Designing a minibinder against archaeal ribosomal protein eL14

The binder covers a surface of archaeal large ribosomal subunit protein eL14 that has two parts: a largely hydrophobic stretch near the C-terminus, and a neighbouring patch of strands and loops rich in basic residues. All structures here are computed models, and all binding outcomes are predictions drawn from them, not measurements.

Target sequence: MVKVIDVGRVVVKVLGREAGRKAVVVDIVDENYVVITGPKSLSGVRRRRVNINHIEPTDKKIEIKKGASDEEVLKALEAAGLVEYMKERVKPKLFEITPADVK

Starting binder, 90 residues: SLLAYVKRVVRRKFRSEEEKREEREILEKMVVLAIERYLKIIDDADKDDLSDIIDDYEYILKELKKMGASEKVLNRVKEFIERLKELRNQ

Here is the predicted structure of the unmutated complex.
Amino acid sequence: MVKVIDVGRVVVKVLGREAGRKAVVVDIVDENYVVITGPKSLSGVRRRRVNINHIEPTDKKIEIKKGASDEEVLKALEAAGLVEYMKERVKPKLFEITPADVK
Amino acid sequence: SLLAYVKRVVRRKFRSEEEKREEREILEKMVVLAIERYLKIIDDADKDDLSDIIDDYEYILKELKKMGASEKVLNRVKEFIERLKELRNQ
Repeated sequence: MVKVIDVGRVVVKVLGREAGRKAVVVDIVDENYVVITGPKSLSGVRRRRVNINHIEPTDKKIEIKKGASDEEVLKALEAAGLVEYMKERVKPKLFEITPADVK
Repeated sequence: SLLAYVKRVVRRKFRSEEEKREEREILEKMVVLAIERYLKIIDDADKDDLSDIIDDYEYILKELKKMGASEKVLNRVKEFIERLKELRNQ
């Protein structure tokens, strides 16, 4: 199944201190880059451009227009019932390393 | 996360010397594995993410030195940090 990274898609960051935090895709820059936002007030992810290889798409999507503001994203998340979902941090599968993984 | 694990290990008290050695060896292996996974996807990372990882691994390097990690592992971490700094400068 092809995973879709499109406007309104909820994604999980895999790199940096924000790894495991959720964000919403608000713009497609090109084949390699999108703009995401948590918004920062909700999930801790600042609005910024990221490489698509550094996010993992989820099965959640909200209806927003391209370039939606953080406030519009918050309203759409509230309408979709996803506010608490966005606050929940998950471990990205790529970097889920435990003592058991090395013995 | 790896950083959280490092902080937990550093904060532990009342450990035998054998327990300290075992924790160090496990941490060394986890660090090497994490570096290998980063290197697969890091080339196009955003400069802010690179800075975050550099900060994390400079802390990890400092703690590994305190714990007496092997020179091989310390050099691997130093090389990784240098690679990230090179990528940030592109």

The binder's second helix lies along the target's C-terminal stretch and reaches target L15 and H54. The following loop and third helix present aspartates to target K13, R17 and R48. Every substitution is in the binder, and each mutant is built on, and compared with, the best design so far.

Following Y59E, the complex shows improved predicted binding. Position 59, in the third helix, has no steady target contact as either tyrosine or glutamate, and binder D56 loses its salt bridge to target R17. The contacts do not explain the gain, though extra negative charge may suit the basic surface. Y59E is carried forward.

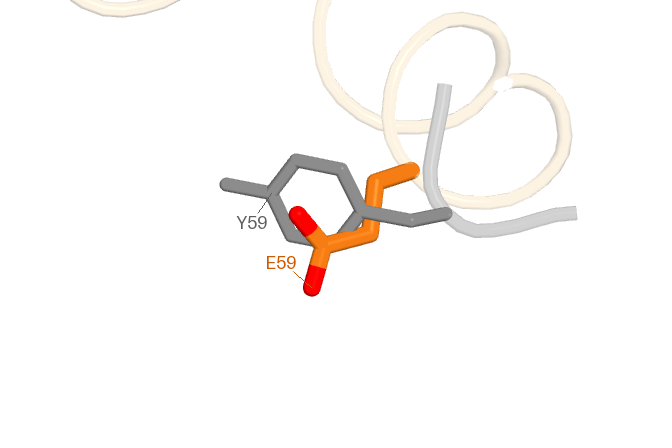
Y59E, with no target residue near enough to draw; close-ups show the old side chain in gray, the new in orange and target residues in blue. These views use one predicted model apiece and draw its polar contacts as dashes; the text counts only contacts that most of the models share.

Swapping in L33V is expected to weaken binding. Leucine, in the second helix, rests against target I97 and V102, while the shorter valine reaches only I97. The lost hydrophobic contact probably accounts for the decline, and leucine stays.

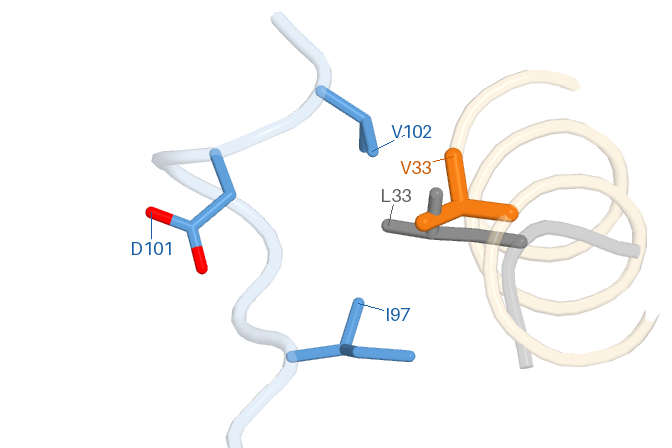
L33V beside target I97, D101 and V102.

The mutant Y5R/A45E/D52P is a far weaker predicted binder than the best design so far. Before the change, first-helix Y5 meets target P99, loop residue A45 grazes target L15 and H54, and third-helix D52 forms a salt bridge and a hydrogen bond with target R17. The mutant cannot be placed reliably and is dropped. Proline may disturb the helix, but its effect is not isolated.

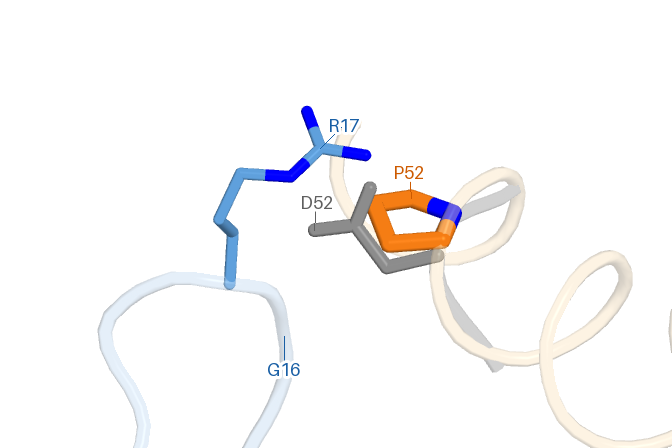
D52P laid onto the earlier design's pose, with target G16 and R17.

The binding outlook for I26M is likely negative. In the second helix, isoleucine touches target P99 and K103, whereas methionine keeps only P99. The branched side chain may fit this arrangement better, and it is retained.

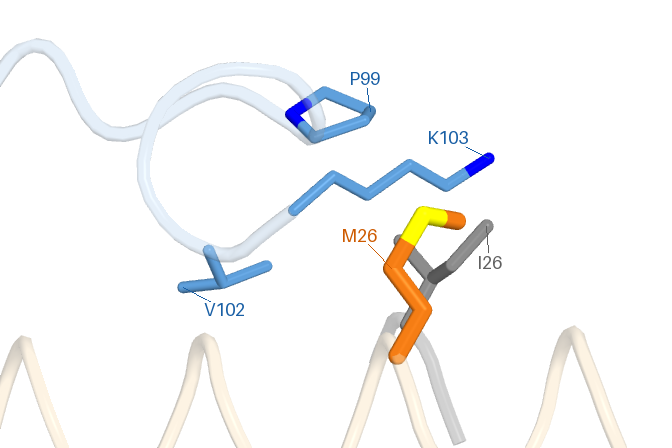
I26M beside target P99, V102 and K103.

For I26K, predicted binding is lower. The model gives no dependable placement, so the new contacts are unknown. A positive charge might be unwelcome where isoleucine lies against target P99 and K103. Isoleucine again stays.

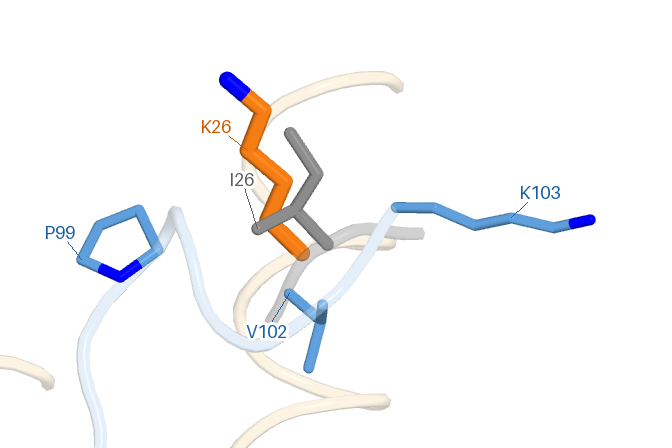
I26K beside target P99, V102 and K103.

The computed verdict on M30R/A45T/Y57F is reduced binding. Second-helix M30 nestles among target I97, T98, P99 and V102, while binder A45 makes only glancing contact and third-helix Y57 has no steady partner. Putting a charge into that hydrophobic patch is a plausible cost, but the mutant's pose is uncertain and the substitutions cannot be separated. None is kept.

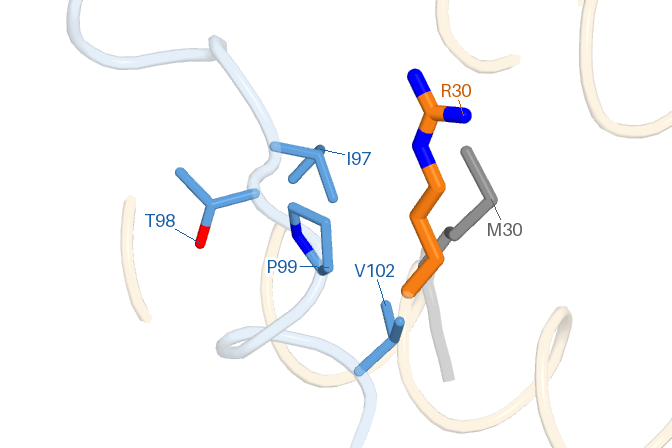
M30R beside target I97, T98, P99 and V102.

Following I26E/L33K/A45L, the complex shows severely impaired predicted binding. Charges replace the hydrophobic side chains facing target I97, P99, V102 and K103, and a larger residue enters the loop near target L15 and H54. Either change could hurt, and no trustworthy pose is available to distinguish them. The best design so far still carries only Y59E.

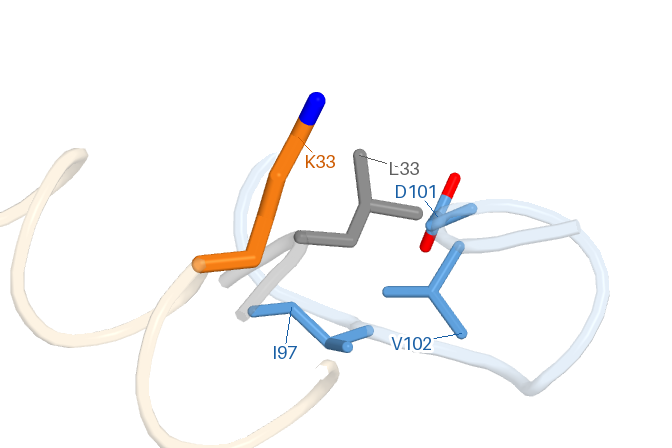
L33K beside target I97, D101 and V102.

Swapping in L2P/K29R/A34Y is predicted to make a much stronger binder. At the start of the first helix, proline meets target F95, where leucine has no steady contact. In the second helix, R29 exchanges lysine's packing against target V102 for a hydrogen bond to its backbone. Y34 lays an aromatic ring against target F95 and I97, which alanine scarcely reaches.

The neighbouring contacts shift too. Binder L33 now touches target D101, and binder R37 gains a salt bridge to D101 and a hydrogen bond to the backbone of target E96. Binder Y5 and I26 release target P99, and binder M30 releases target T98. Fuller packing around F95 and the new polar bonds plausibly outweigh these losses, although no single substitution can take the credit. All three are carried forward.

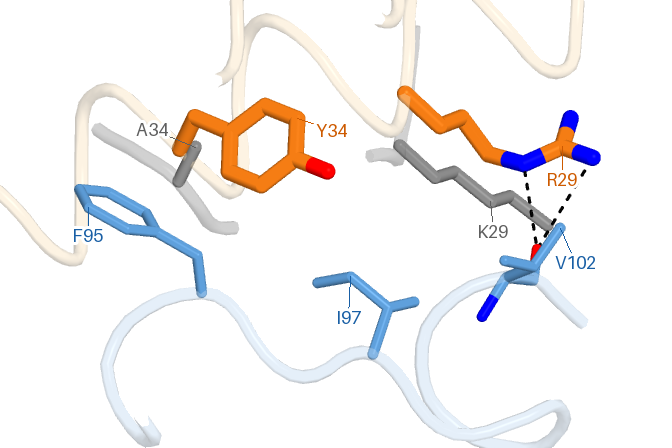
A34Y and K29R beside target F95, I97 and V102.

The mutant A45S/D46Q/D49I is a much weaker predicted binder than the best design so far. In that design, binder A45 skims target L15 and H54, loop residue D46 pairs with target R48, and third-helix D49 forms salt bridges with target K13 and R48. The mutant has no reliable pose and is discarded. Removing both carboxylates may leave the basic patch poorly matched, but this mutant cannot show which loss matters.

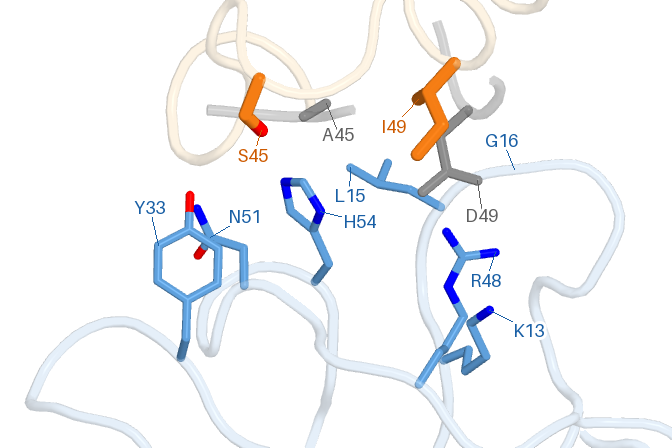
D49I and A45S with target residues including K13, L15, R48 and H54.

The binding outlook for I26M on this newer background is likely neutral. Isoleucine now only brushes target V102, and methionine packs against it without a clear benefit, so I26 stays. The same substitution is unfavorable when isoleucine contacts target P99 and K103, which suggests that its cost depends on the surrounding interface.

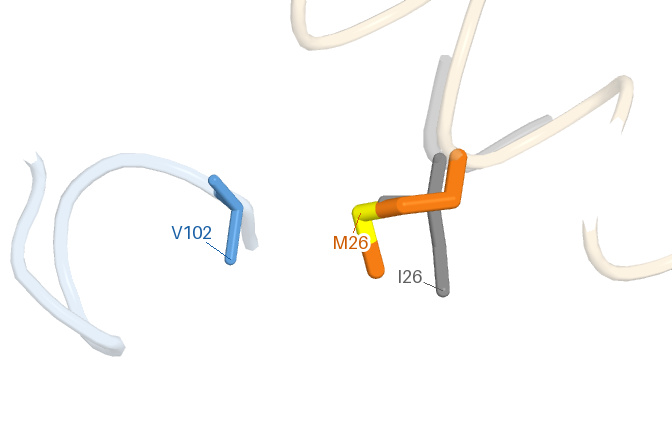
I26M beside target V102.

For R37L, predicted binding is far lower. From the second helix, arginine hydrogen-bonds to the backbone of target L94 and E96, leans on L94 and pairs with target D101. Leucine offers only packing against target F95. Binder L33 also loses D101, while binder Y5 and I26 return to target P99. Hydrophobic contact apparently cannot replace this polar network, and R37 is kept.

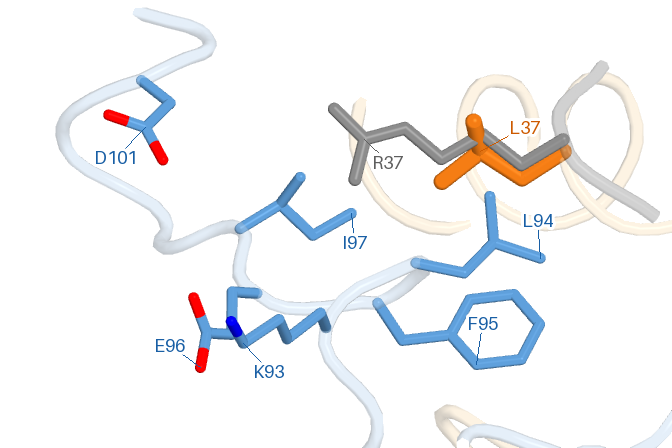
R37L with target residues including L94, F95, E96 and D101.

The computed verdict on Y34W/D49E/D52E is sharply reduced binding. Each substitution keeps the general chemistry but adds size: at Y34 against target F95 and I97, at D49 against target K13 and R48, and at D52 against target G16 and R17. One or more of these sites may need a precise fit, though without a credible pose this remains an inference. The mutant is set aside.

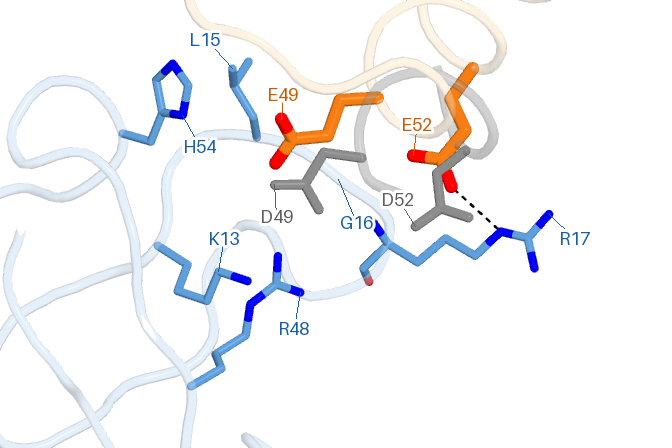
D49E and D52E with target residues including K13, G16, R17 and R48.

Following R29M/L33V/R37W, the complex shows greatly impaired predicted binding. Methionine touches target V102 without arginine's hydrogen bond, and valine keeps target I97 but loses D101. Tryptophan covers target L94 and F95 but makes none of arginine's polar bonds. The result agrees with the separate L33V and R37L mutants, and none of the three substitutions is kept.

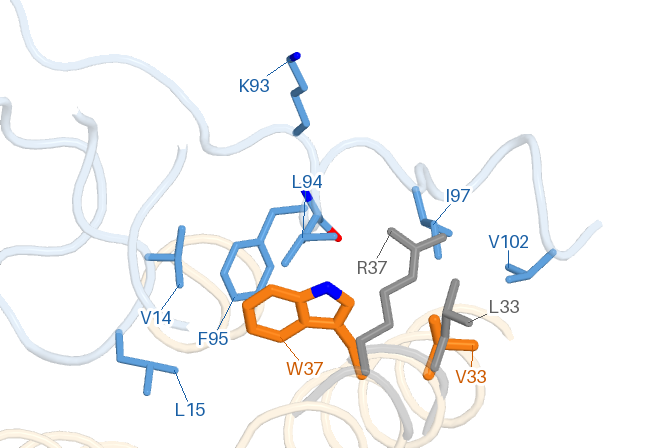
R37W and L33V with target residues including L94, F95, I97 and V102.

Swapping in D46Q is expected to strengthen binding. The loop aspartate forms a salt bridge with target R48. The longer, neutral glutamine packs against that arginine, hydrogen-bonds to it and also bonds to the backbone of target R49. Meanwhile binder D48 takes up a salt bridge with target R48, so the design seems to gain hydrogen bonds while preserving charge pairing. D46Q is carried forward. Its success alone suggests that the loss with A45S/D46Q/D49I involves the other substitutions, most plausibly D49I.

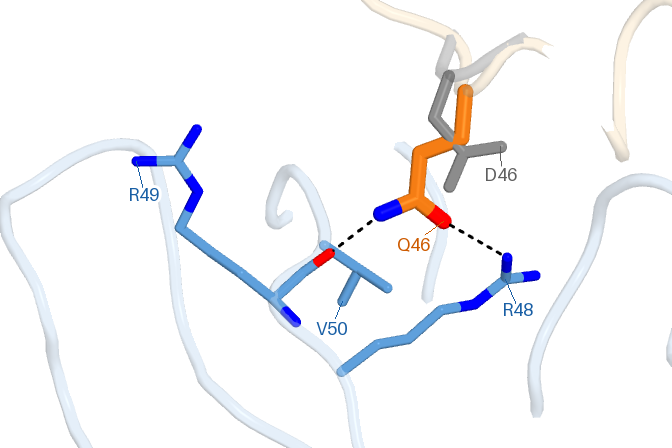
D46Q beside target R48, R49 and V50.

The mutant V9I/Q46D/D48E is a weaker predicted binder than the best design so far. First-helix position 9 has no steady target contact either way, and third-helix E48 keeps aspartate's salt bridges to target R46 and R48. Position 46 returns from glutamine's hydrogen bonds to a salt bridge. Binder P2 also loses target F95, and the backbone of binder D52 loses a hydrogen bond to target R17. Reversing D46Q probably contributes, and the mutant is dropped.

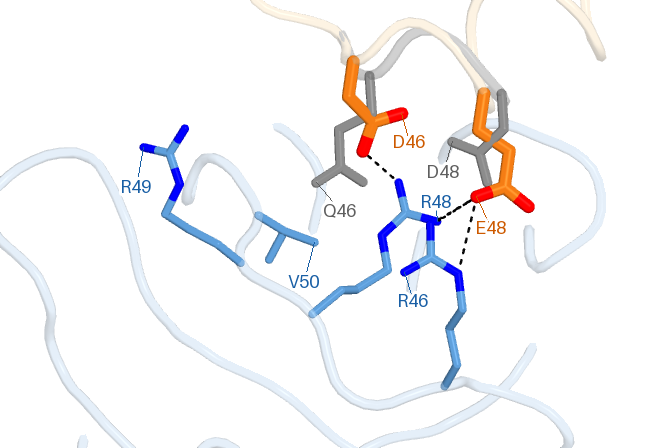
Q46D and D48E beside target R46, R48, R49 and V50.

The binding outlook for I41D is likely to be strongly negative. At the end of the second helix, isoleucine sits among target L15, N53, H54 and L94, with its backbone hydrogen-bonded to H54. The mutant cannot be positioned with confidence. Aspartate presumably sacrifices that packing and puts a charge in a partly hydrophobic site, so I41 stays.

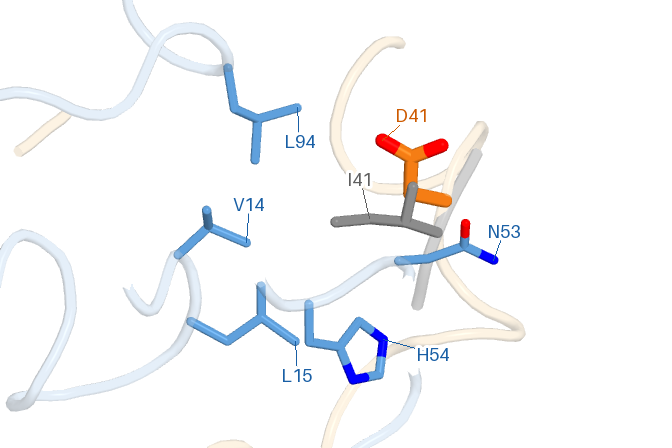
I41D laid onto the earlier design's pose, with target V14, L15, N53, H54 and L94.

The best design overall carries L2P/K29R/A34Y/D46Q/Y59E. It is predicted to bind far better than the starting design, and its interface is modelled with confidence.

Final sequence: SPLAYVKRVVRRKFRSEEEKREEREILERMVVLYIERYLKIIDDAQKDDLSDIIDDYEEILKELKKMGASEKVLNRVKEFIERLKELRNQ

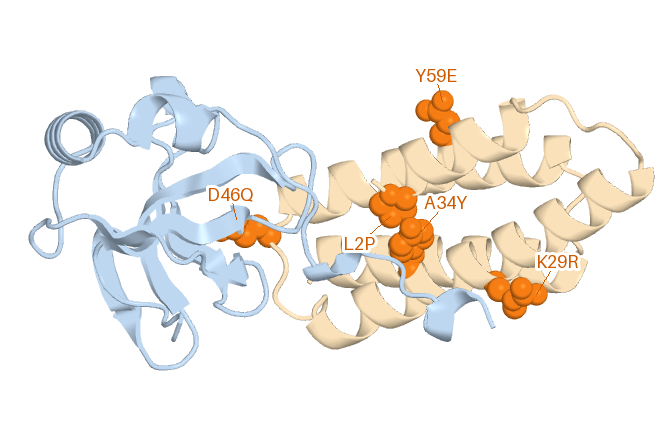
The final complex, with the target in pale blue, the binder in pale orange and side chains that differ from the start as orange spheres.

Against this target, the predictions favor a hydrophobic second-helix face with well-placed arginines. Binder M30, Y34, Y38 and I41 cover target L15, L94, F95 and I97, and leucine is preferred to valine at binder position 33. Binder R37 secures the target's backbone and D101, while binder P2, R29 and Y34 are supported as a group. At the basic patch, the favored binder has glutamine at 46 and aspartates at 48, 49, 52 and 56, facing target K13, R17, R46 and R48, with glutamate at 59 outside the direct interface. The predictions argue against a hydrophobic replacement for binder R37, aspartate at 41 and lysine at 26. More tentatively, since the evidence comes from combined substitutions, they discourage charges at binder positions 30 and 33 and the removal or lengthening of the aspartates at 49 and 52.